Fitting an antibody to a clostridial cupin

The antibody in this post covers a patch of strands, loops and a short helical turn on a cupin domain-containing protein from Clostridia. Valines and leucines make much of this surface greasy, while aspartates, a glutamate and lysines add charges of both signs. All the structures here are predictions, and every verdict on binding is computed from them, with nothing measured in a lab.

The target sequence: MSIHDLGSFPVDWKEARKTGEFTKVTDETSLKVVSGDKTPVLLSFRASSDCVHMGDMVIPAGGVGPRQTEYDTHKGDAVFYVSKGTVTFLLPKTHDVYEVHEKEYVFIPENTQYKCINYASAVAKVIFIIAPEL

The starting antibody variable domains: VH: EVQLVQSGGGLVKPGGSLRLSCAASGIIFSIAVMSWVRQAPGKGLEWVSVIYYGDGTYYADSVKGRFTISRDNSKNTLYLQMNSLRAEDTAVYYCARLFINYDYYVWFDYWGQGTLVTVSS VL: DIQMTQSPSSLSASVGDRVTITCRASQSIDKNLNWYQQKPGKAPKLLIYAASSLESGVPSRFSGSGSETEFTLTISSLHPDDFATYYCQQSYGFLDWTFGQGTKVEIK

Predicted complex (target, then binder):
């Protein structure tokens, strides 16, 4: 799903740039995308423009995100911050495995495949920032 | 002043079809997470279906393959297409908005008035 | 599916009574539990989310507690407006939500 098809949500970034006005983002305007079958992952897009994308991901115990059947990749660089729980990042091209604990970050450069897995028994929560493109 | 106004219920024979409608006002419908919940006469509540942004849809096992949730953002209207109806589908059907807060807790915060569907030979 | 079991199925009480309704989940759901009130012929109304958080506009005589598998709704002093059926609902995850069978609170 392409985020640039979102129109004025989660934020009307074209109008905000034009007016220079402050925009507060709330749960009311965030976009909620659920991916997966029995243990779906929730993706919430909080702010998105043509040059920065921010949101969060809730990964239930045993969940695989962002998509369960494929490795994900982005045209931009990605930073993931684990705000709750522990998430394992798999980078198939290099065969690297990173266990990212609560309050830790991982940087994934543009065009790099990854998959994240919650092997723990509790829910994990991850904030993502991707720039300039998803 | 959120309003969810339902229509489209009625009496139908087993194997028949109905489409329920739920017209929304007072919410940003195009990005809302919308759901159907039903209540058989004298019974409790049962979740039926949910539609997320980008038209990700999920169904209770009891209706999977027979019911289809959809929406028309130009009309601010949620639909439930019910096919191959069975006697056990007899219930009051509610549309509802699902809210997910910043801590990822989930609840149904706005409900329609309910529409009775009766499946009887 | 996560099964939700409410106790009691019904109760009779007088105005002013303290009423307690319990709800048990078949597995741990952390604090992902909601309470709804439903009057005859009406849609459910949210009272409490996240086990203990009171929804805006709900009277403070309603309170919720619990976590994991055991949860309680308390009405500290029953009002005439509180005679209704109450449902717990697990909100764990993003599909397959289930409700308790309901507790009918009747005037004695």
């Amino acid at each position: 799903m392409s985020i640039h098809d979102l129109g004025s949500f989660p934020v009307d970034w074209k109008e905000a740039r034009k007016t220079g006005e402050f925009t507060k983002v709330t749960d009311e305007t965030s976009l909620k995308v659920v991916s997966g079958d029995k243990t779906p992952v929730l993706l919430s897009f909080r702010a998105s423009s043509d040059c920065v994308h921010m949101g969060d991901m809730v990964i239930p115990a045993g969940g695989v995100g962002p998509r369960q059947t494929e490795y994900d990749t982005h045209k931009g660089d990605a930073v993931f911050y684990v705000s709750k729980g522990t998430v394992t990042f798999l980078l198939p091209k290099t065969h690297d495995v990173y266990e990212v604990h609560e309050k830790e970050y991982v940087f994934i450069p543009e065009n790099t495949q990854y998959k994240c897995i919650n092997y723990a028994s509790a829910v994990a929560k991850v904030i993502f920032i991707i720039a300039p493109e998803l | 002043e959120v309003q969810l106004v339902q229509s489209g219920g009625g009496l139908v024979k087993p194997g028949g079809s109905l489409r329920l409608s739920c017209a929304a006002s007072g919410i940003i419908f195009s990005i809302a997470v919308m759901s159907w919940v039903r209540q058989a006469p004298g019974k409790g509540l049962e979740w039926v279906s949910v539609i997320y942004y980008g038209d990700g849809t999920y169904y209770a096992d009891s209706v999977k393959g027979r019911f289809t949730i959809s929406r028309d953002n130009s009309k601010n209207t949620l639909y439930l297409q019910m096919n191959s109806l069975r006697a056990e589908d007899t219930a009051v059907y509610y549309c509802a908005r699902l809210f997910i807060n910043y801590d990822y807790y989930v609840w149904f915060d706005y409900w329609g008035q309910g529409t009775l569907v009766t499946v009887s030979s | 599916d996560i099964q939700m079991t409410q106790s009691p199925s019904s109760l009779s009480a007088s105005v002013g009574d303290r009423v307690t309704i319990t709800c048990r989940a078949s597995q741990s759901i952390d604090k992902n539990l909601n309470w709804y009130q439903q009057k005859p012929g009406k849609a459910p109304k949210l009272l409490i989310y996240a086990a203990s958080s009171l929804e805006s506009g709900v009277p403070s005589r309603f309170s919720g507690s619990g976590s994991e598998t055991e949860f309680t709704l308390t009405i500290s002093s029953l009002h005439p407006d509180d005679f209704a059926t109450y449902y717990c609902q697990q909100s764990y995850g993003f599909l397959d939500w289930t409700f308790g069978q309901g507790t009918k609170v009747e005037i004695k």

Residues are numbered sequentially along each chain, without a standard antibody scheme. Each candidate is built on the running best, initially the starting design.

What happens with heavy-chain I31T, I100N and N101K plus light-chain F94I? Heavy-chain I31 rests on target F9, T29 and L31, I100 meets target K32 and L42, and N101 grazes target D27. Light-chain F94 covers target V34, L42 and V58. Predicted affinity is far lower, and the complex cannot be modelled reliably. Making two greasy contacts polar is a plausible cause, though no replacement is tested alone.

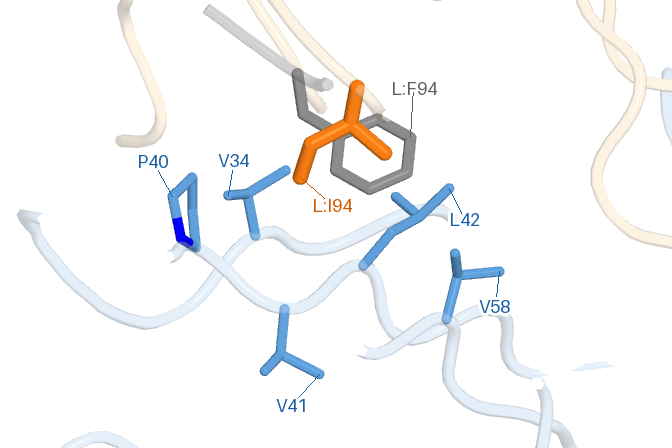
Light-chain F94I near target V34, L42 and V58, with the old side chain gray, the new one orange and target residues blue. Each close-up shows one of several predicted models, with close polar atoms joined by dashes; only those that persist from model to model count as bonds in the text.

What does heavy-chain Y104R do? The tyrosine lies against target L42, D56, V58 and K125, and hydrogen-bonds to D56. This candidate underperforms badly in silico, with no dependable binding geometry. Arginine might pair with target D56, but it also brings a positive charge near target K125, which may be the problem.

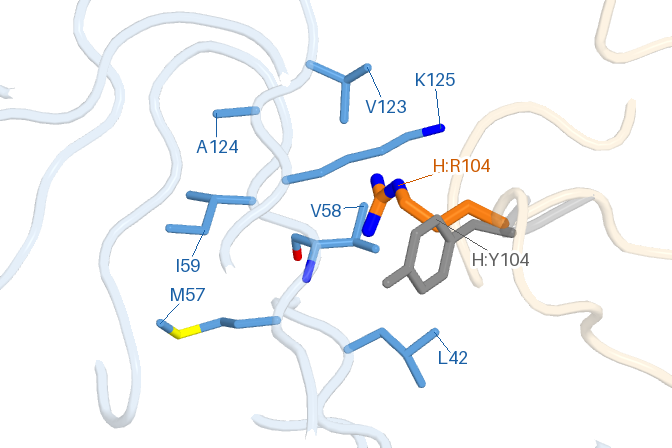
Heavy-chain Y104R, laid onto the earlier pose, near target L42, V58 and K125.

How about heavy-chain Y58R with light-chain D96N? The tyrosine touches target V34 and hydrogen-bonds to the backbone of V34 and G36, while the aspartate has no lasting contact. The pair is far inferior by the score, and its placement is uncertain. Flexible arginine may be a poor substitute for a ring that holds a hydroxyl against the backbone, although the light-chain replacement could also matter.

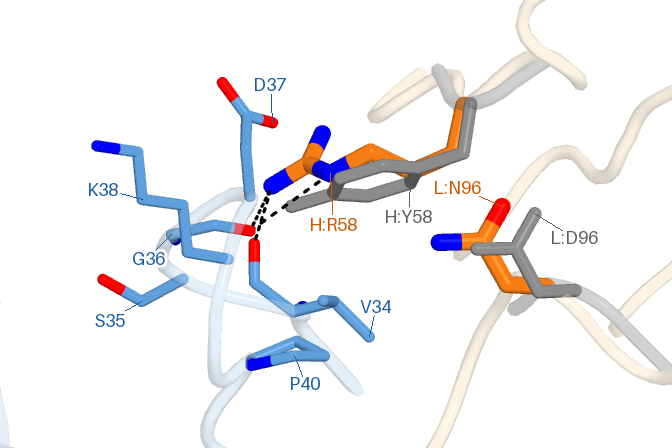
Heavy-chain Y58R and light-chain D96N near target V34, G36 and P40.

Where do heavy-chain Y52F, Y53R and N101L with light-chain L95M lead? Heavy-chain Y52 contacts target V34, and N101 skims target D27. Heavy-chain Y53 lies on target M1, L31 and V33 and shares a backbone hydrogen bond with K32, while light-chain L95 meets target P40. The set is expected to reduce affinity sharply. No trustworthy complex emerges, perhaps because arginine puts a charge on the greasy surface under heavy-chain position 53.

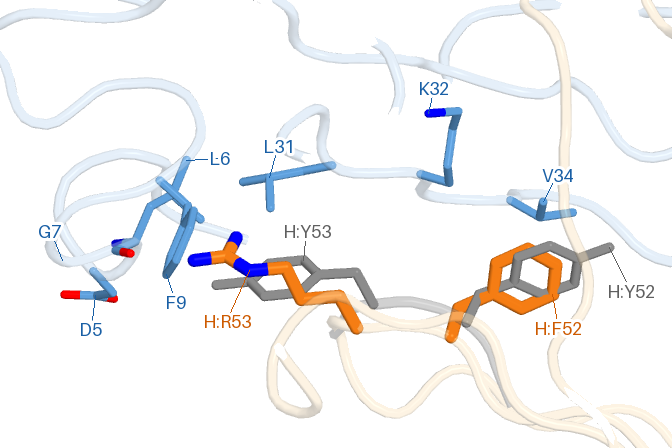
Heavy-chain Y53R and Y52F, laid onto the earlier pose, near target L31, K32 and V34.

What comes of heavy-chain Y58H, I100V, N101Y and D103A? In order, the old residues engage target V34 and G36, touch target K32 and L42, graze target D27, and make a backbone hydrogen bond to target K125. Predicted affinity is much lower, and the new contacts cannot be read with confidence. The shorter side chains at heavy-chain 58 and 100 may fall short of their partners.

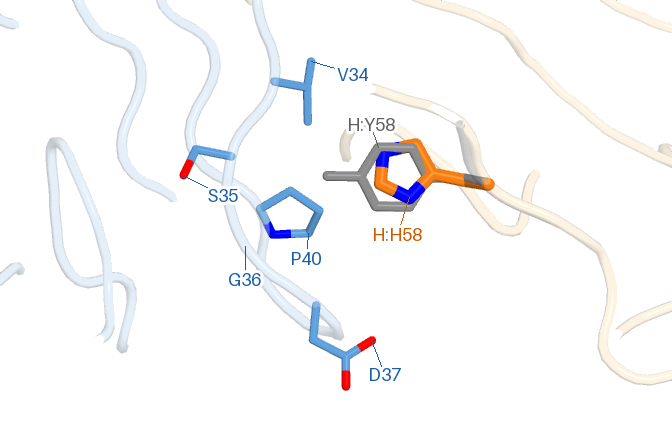
Heavy-chain Y58H, laid onto the earlier pose, near target V34 and G36.

How do heavy-chain R97K and D103N fare? The arginine forms a salt bridge with target E28, and the aspartate's backbone bonds to target K125. Predicted affinity is about the same, so neither replacement is kept. Both interactions survive, as makes sense when lysine retains the charge and asparagine retains the backbone. Added contacts with target P10 and E28 bring no clear benefit.

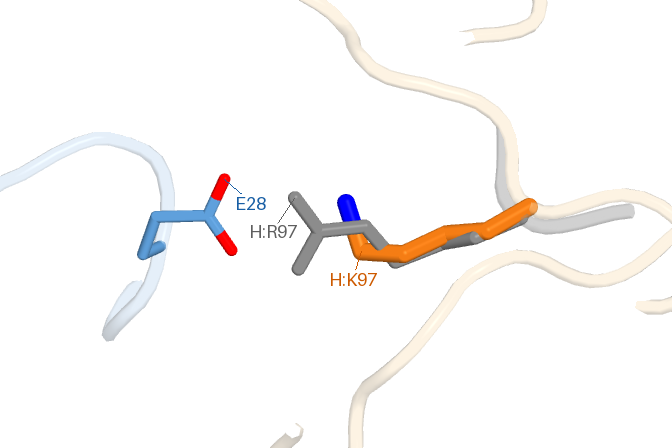
Heavy-chain R97K beside target E28.

What about heavy-chain Y52T, where the ring leans on target V34? This single replacement is far inferior by the score and leaves the binding arrangement unresolved. Threonine is probably too small to cover the valine or support its neighbors as the ring does.

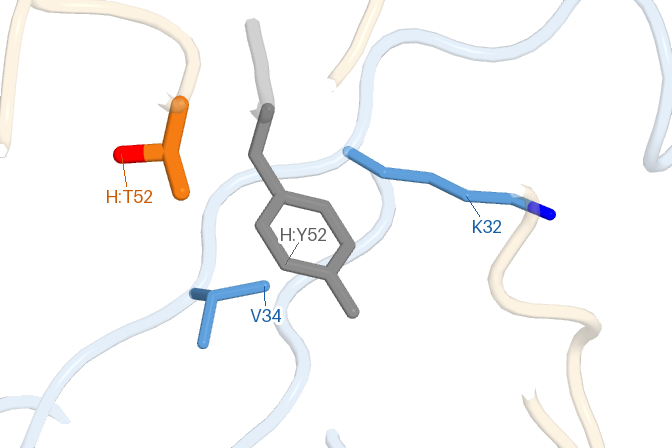
Heavy-chain Y52T near target K32 and V34.

What follows from heavy-chain S30F, Y53F, R97K and F99D? The serine brushes target F9, the tyrosine covers target M1, L31 and V33, the arginine pairs with target E28, and the phenylalanine touches target D27. The candidate roughly ties in silico and is set aside. Heavy-chain F30 now sits against target F9, and heavy-chain F53 covers target L6, L31 and V33 with its backbone bond intact. However, the salt bridge disappears, heavy-chain D99 approaches the like-charged target D27, and heavy-chain Y102 loses its backbone bond to that residue. Gains and losses may cancel.

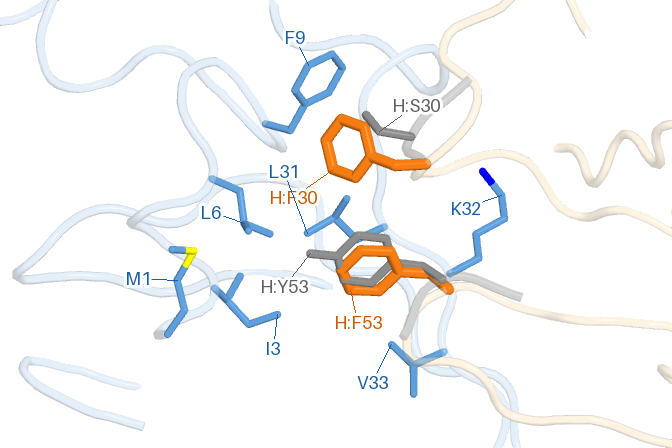
Heavy-chain Y53F and S30F near target L6, F9, L31 and V33.

And heavy-chain S30D with F99I? These alter the faint contact with target F9 and the ring against target D27. Predicted affinity is lower. Neither new residue holds a steady contact, which may contribute, though the previous candidate gave up the same ring at no net cost.

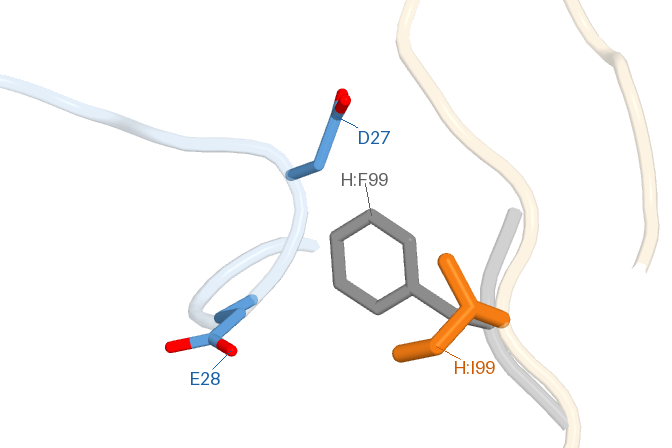
Heavy-chain F99I near target D27 and E28.

How does heavy-chain I31M with F99K compare? The isoleucine nestles against target F9, T29 and L31, and the phenylalanine against target D27. The pair underperforms by a wide margin in silico and cannot be placed reliably. Lysine would seem to suit the acidic surroundings, so losing isoleucine's branched shape is a suspect, but the two effects cannot be separated.

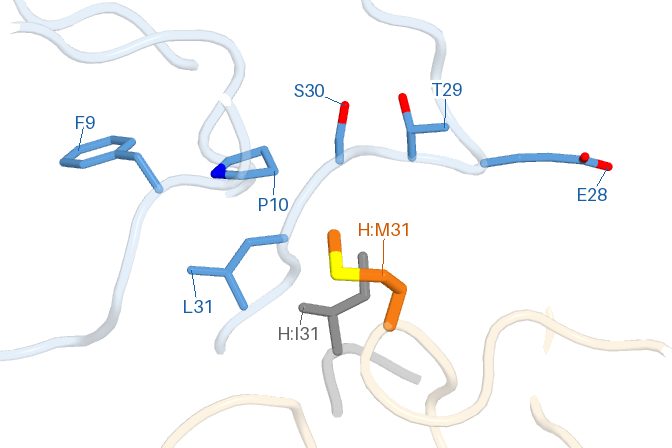
Heavy-chain I31M near target F9, T29 and L31.

What do heavy-chain Y104D and light-chain L95Y bring? The old tyrosine contacts target L42, D56, V58 and K125, and the leucine touches target P40. Predicted affinity is higher, and this becomes the running best. Heavy-chain D104 forms a salt bridge with target K125 and still touches V58, despite sitting near the negative D56. Light-chain Y95 keeps target P40 and reaches D37, hydrogen-bonding to its backbone. Heavy-chain Y102 also gains a backbone bond to target K125. Pairing with that lysine would fit arginine's poor showing at heavy-chain 104, but either replacement could supply the gain.

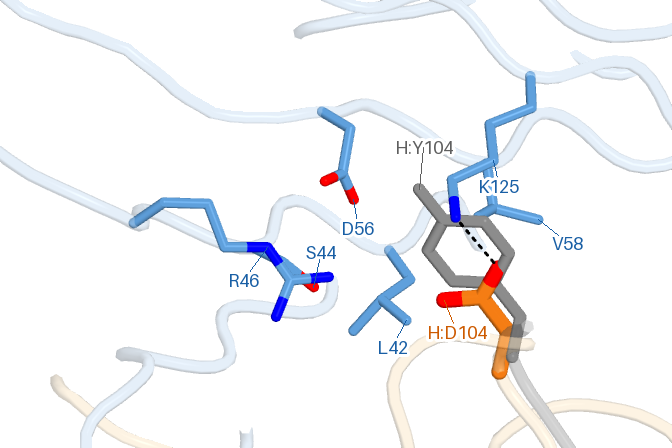
Heavy-chain Y104D near target D56, V58 and K125.

What is the effect of heavy-chain V33P and R97D? The valine touches target K32, and the arginine pairs with target E28. Together they are expected to reduce affinity greatly. Proline only grazes the lysine, aspartate holds no contact, and heavy-chain Y52 also loses touch with target K32. An earlier candidate lost this salt bridge without net harm, so charge reversal or a backbone distorted by proline seems a likelier cause.

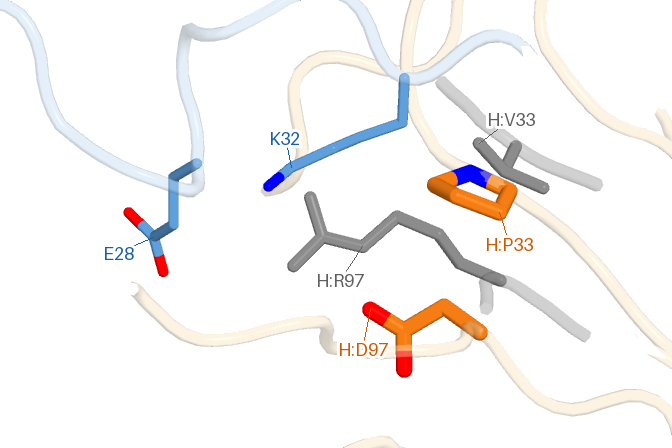
Heavy-chain V33P and R97D near target E28 and K32.

What about heavy-chain V106I, at a position with no regular target contact? It outperforms the running best in silico and is carried forward. Isoleucine makes no steady contact either. Elsewhere, light-chain F94 gains target P40, while light-chain Y95 stops leaning on target D37. These contacts do not clearly explain the gain, which may come from a subtle change in loop shape.

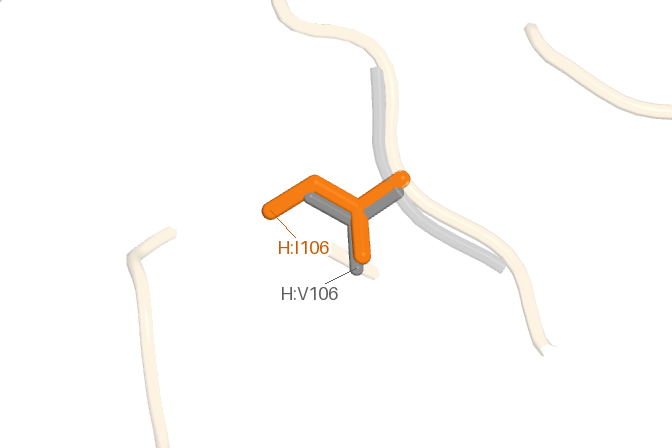
Heavy-chain V106I, with no target residue close enough to be drawn.

What results from heavy-chain I28N, Y53Q, G54D and I100P? In the running best, heavy-chain I28 skims target E28, G54 has no steady partner, and I100 touches target K32 and L42. Heavy-chain Y53 covers target I3, L31 and V33 and hydrogen-bonds with H4, D5 and K32. The candidate is far inferior by the score, with no credible complex. Losing the ring and forcing proline into a binding loop are both plausible reasons.

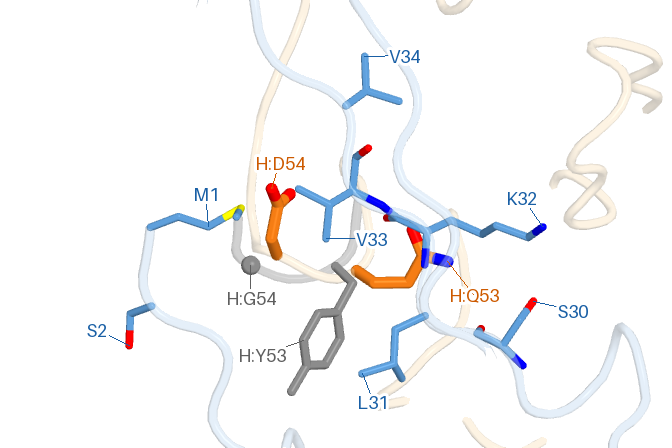
Heavy-chain Y53Q and G54D, laid onto the earlier pose, near target L31, K32 and V33.

How does heavy-chain Y102R fare with light-chain K31S, G93T and F94L? The tyrosine's backbone bonds to target D27 and K125. The lysine and glycine have no steady contacts, while the phenylalanine spans target V34, P40, V41, L42 and V58. This candidate is superior by the score and becomes the running best. Heavy-chain R102 keeps the backbone bond to target D27 and adds a salt bridge, while heavy-chain D103 bonds to target K125. Light-chain L94 still covers target V34, P40 and L42. The new charge pair is an appealing explanation, but no candidate isolates it.

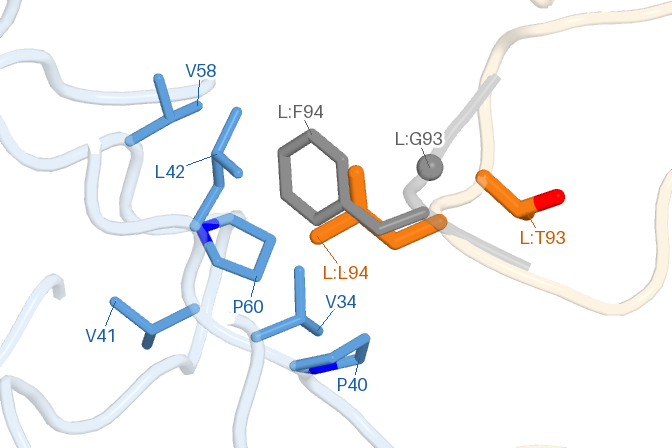
Light-chain F94L and G93T near target V34, P40 and L42.

That candidate is the best overall, with a confidently modelled interface and far higher predicted affinity than the start. It carries heavy-chain Y102R, Y104D and V106I, and light-chain K31S, G93T, F94L and L95Y.

The final sequences: VH: EVQLVQSGGGLVKPGGSLRLSCAASGIIFSIAVMSWVRQAPGKGLEWVSVIYYGDGTYYADSVKGRFTISRDNSKNTLYLQMNSLRAEDTAVYYCARLFINRDDYIWFDYWGQGTLVTVSS VL: DIQMTQSPSSLSASVGDRVTITCRASQSIDSNLNWYQQKPGKAPKLLIYAASSLESGVPSRFSGSGSETEFTLTISSLHPDDFATYYCQQSYTLYDWTFGQGTKVEIK

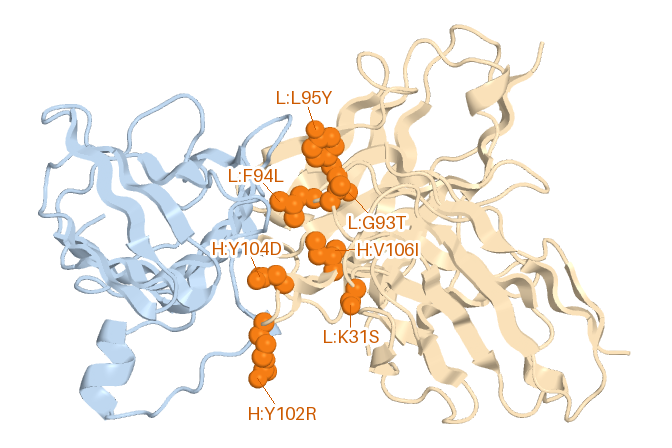
The whole final complex, with the target pale blue, the antibody pale orange and side chains that differ from the start as orange spheres.

For this target, the predictions favor a hydrophobic center over its L31, V33, V34 and L42. That means rings at heavy-chain 52, 53 and 58, branched greasy side chains at heavy-chain 31 and 100, and leucine or phenylalanine at light-chain 94. Of these, only heavy-chain 52 is tested alone. Tyrosines at heavy-chain 58 and light-chain 95 also reach the target's backbone at G36 and D37, and isoleucine is preferred to valine at heavy-chain 106, away from direct contact.

Around that center, the predictions favor matched charges: positive at heavy-chain 97 and 102 for target E28 and D27, and negative at heavy-chain 104 for target K125. They argue against threonine at heavy-chain 52 and arginine at heavy-chain 104. Less certainly, because the replacements came in groups, they also disfavor making the central contacts polar, reversing the charge at heavy-chain 97, and putting proline at contact positions.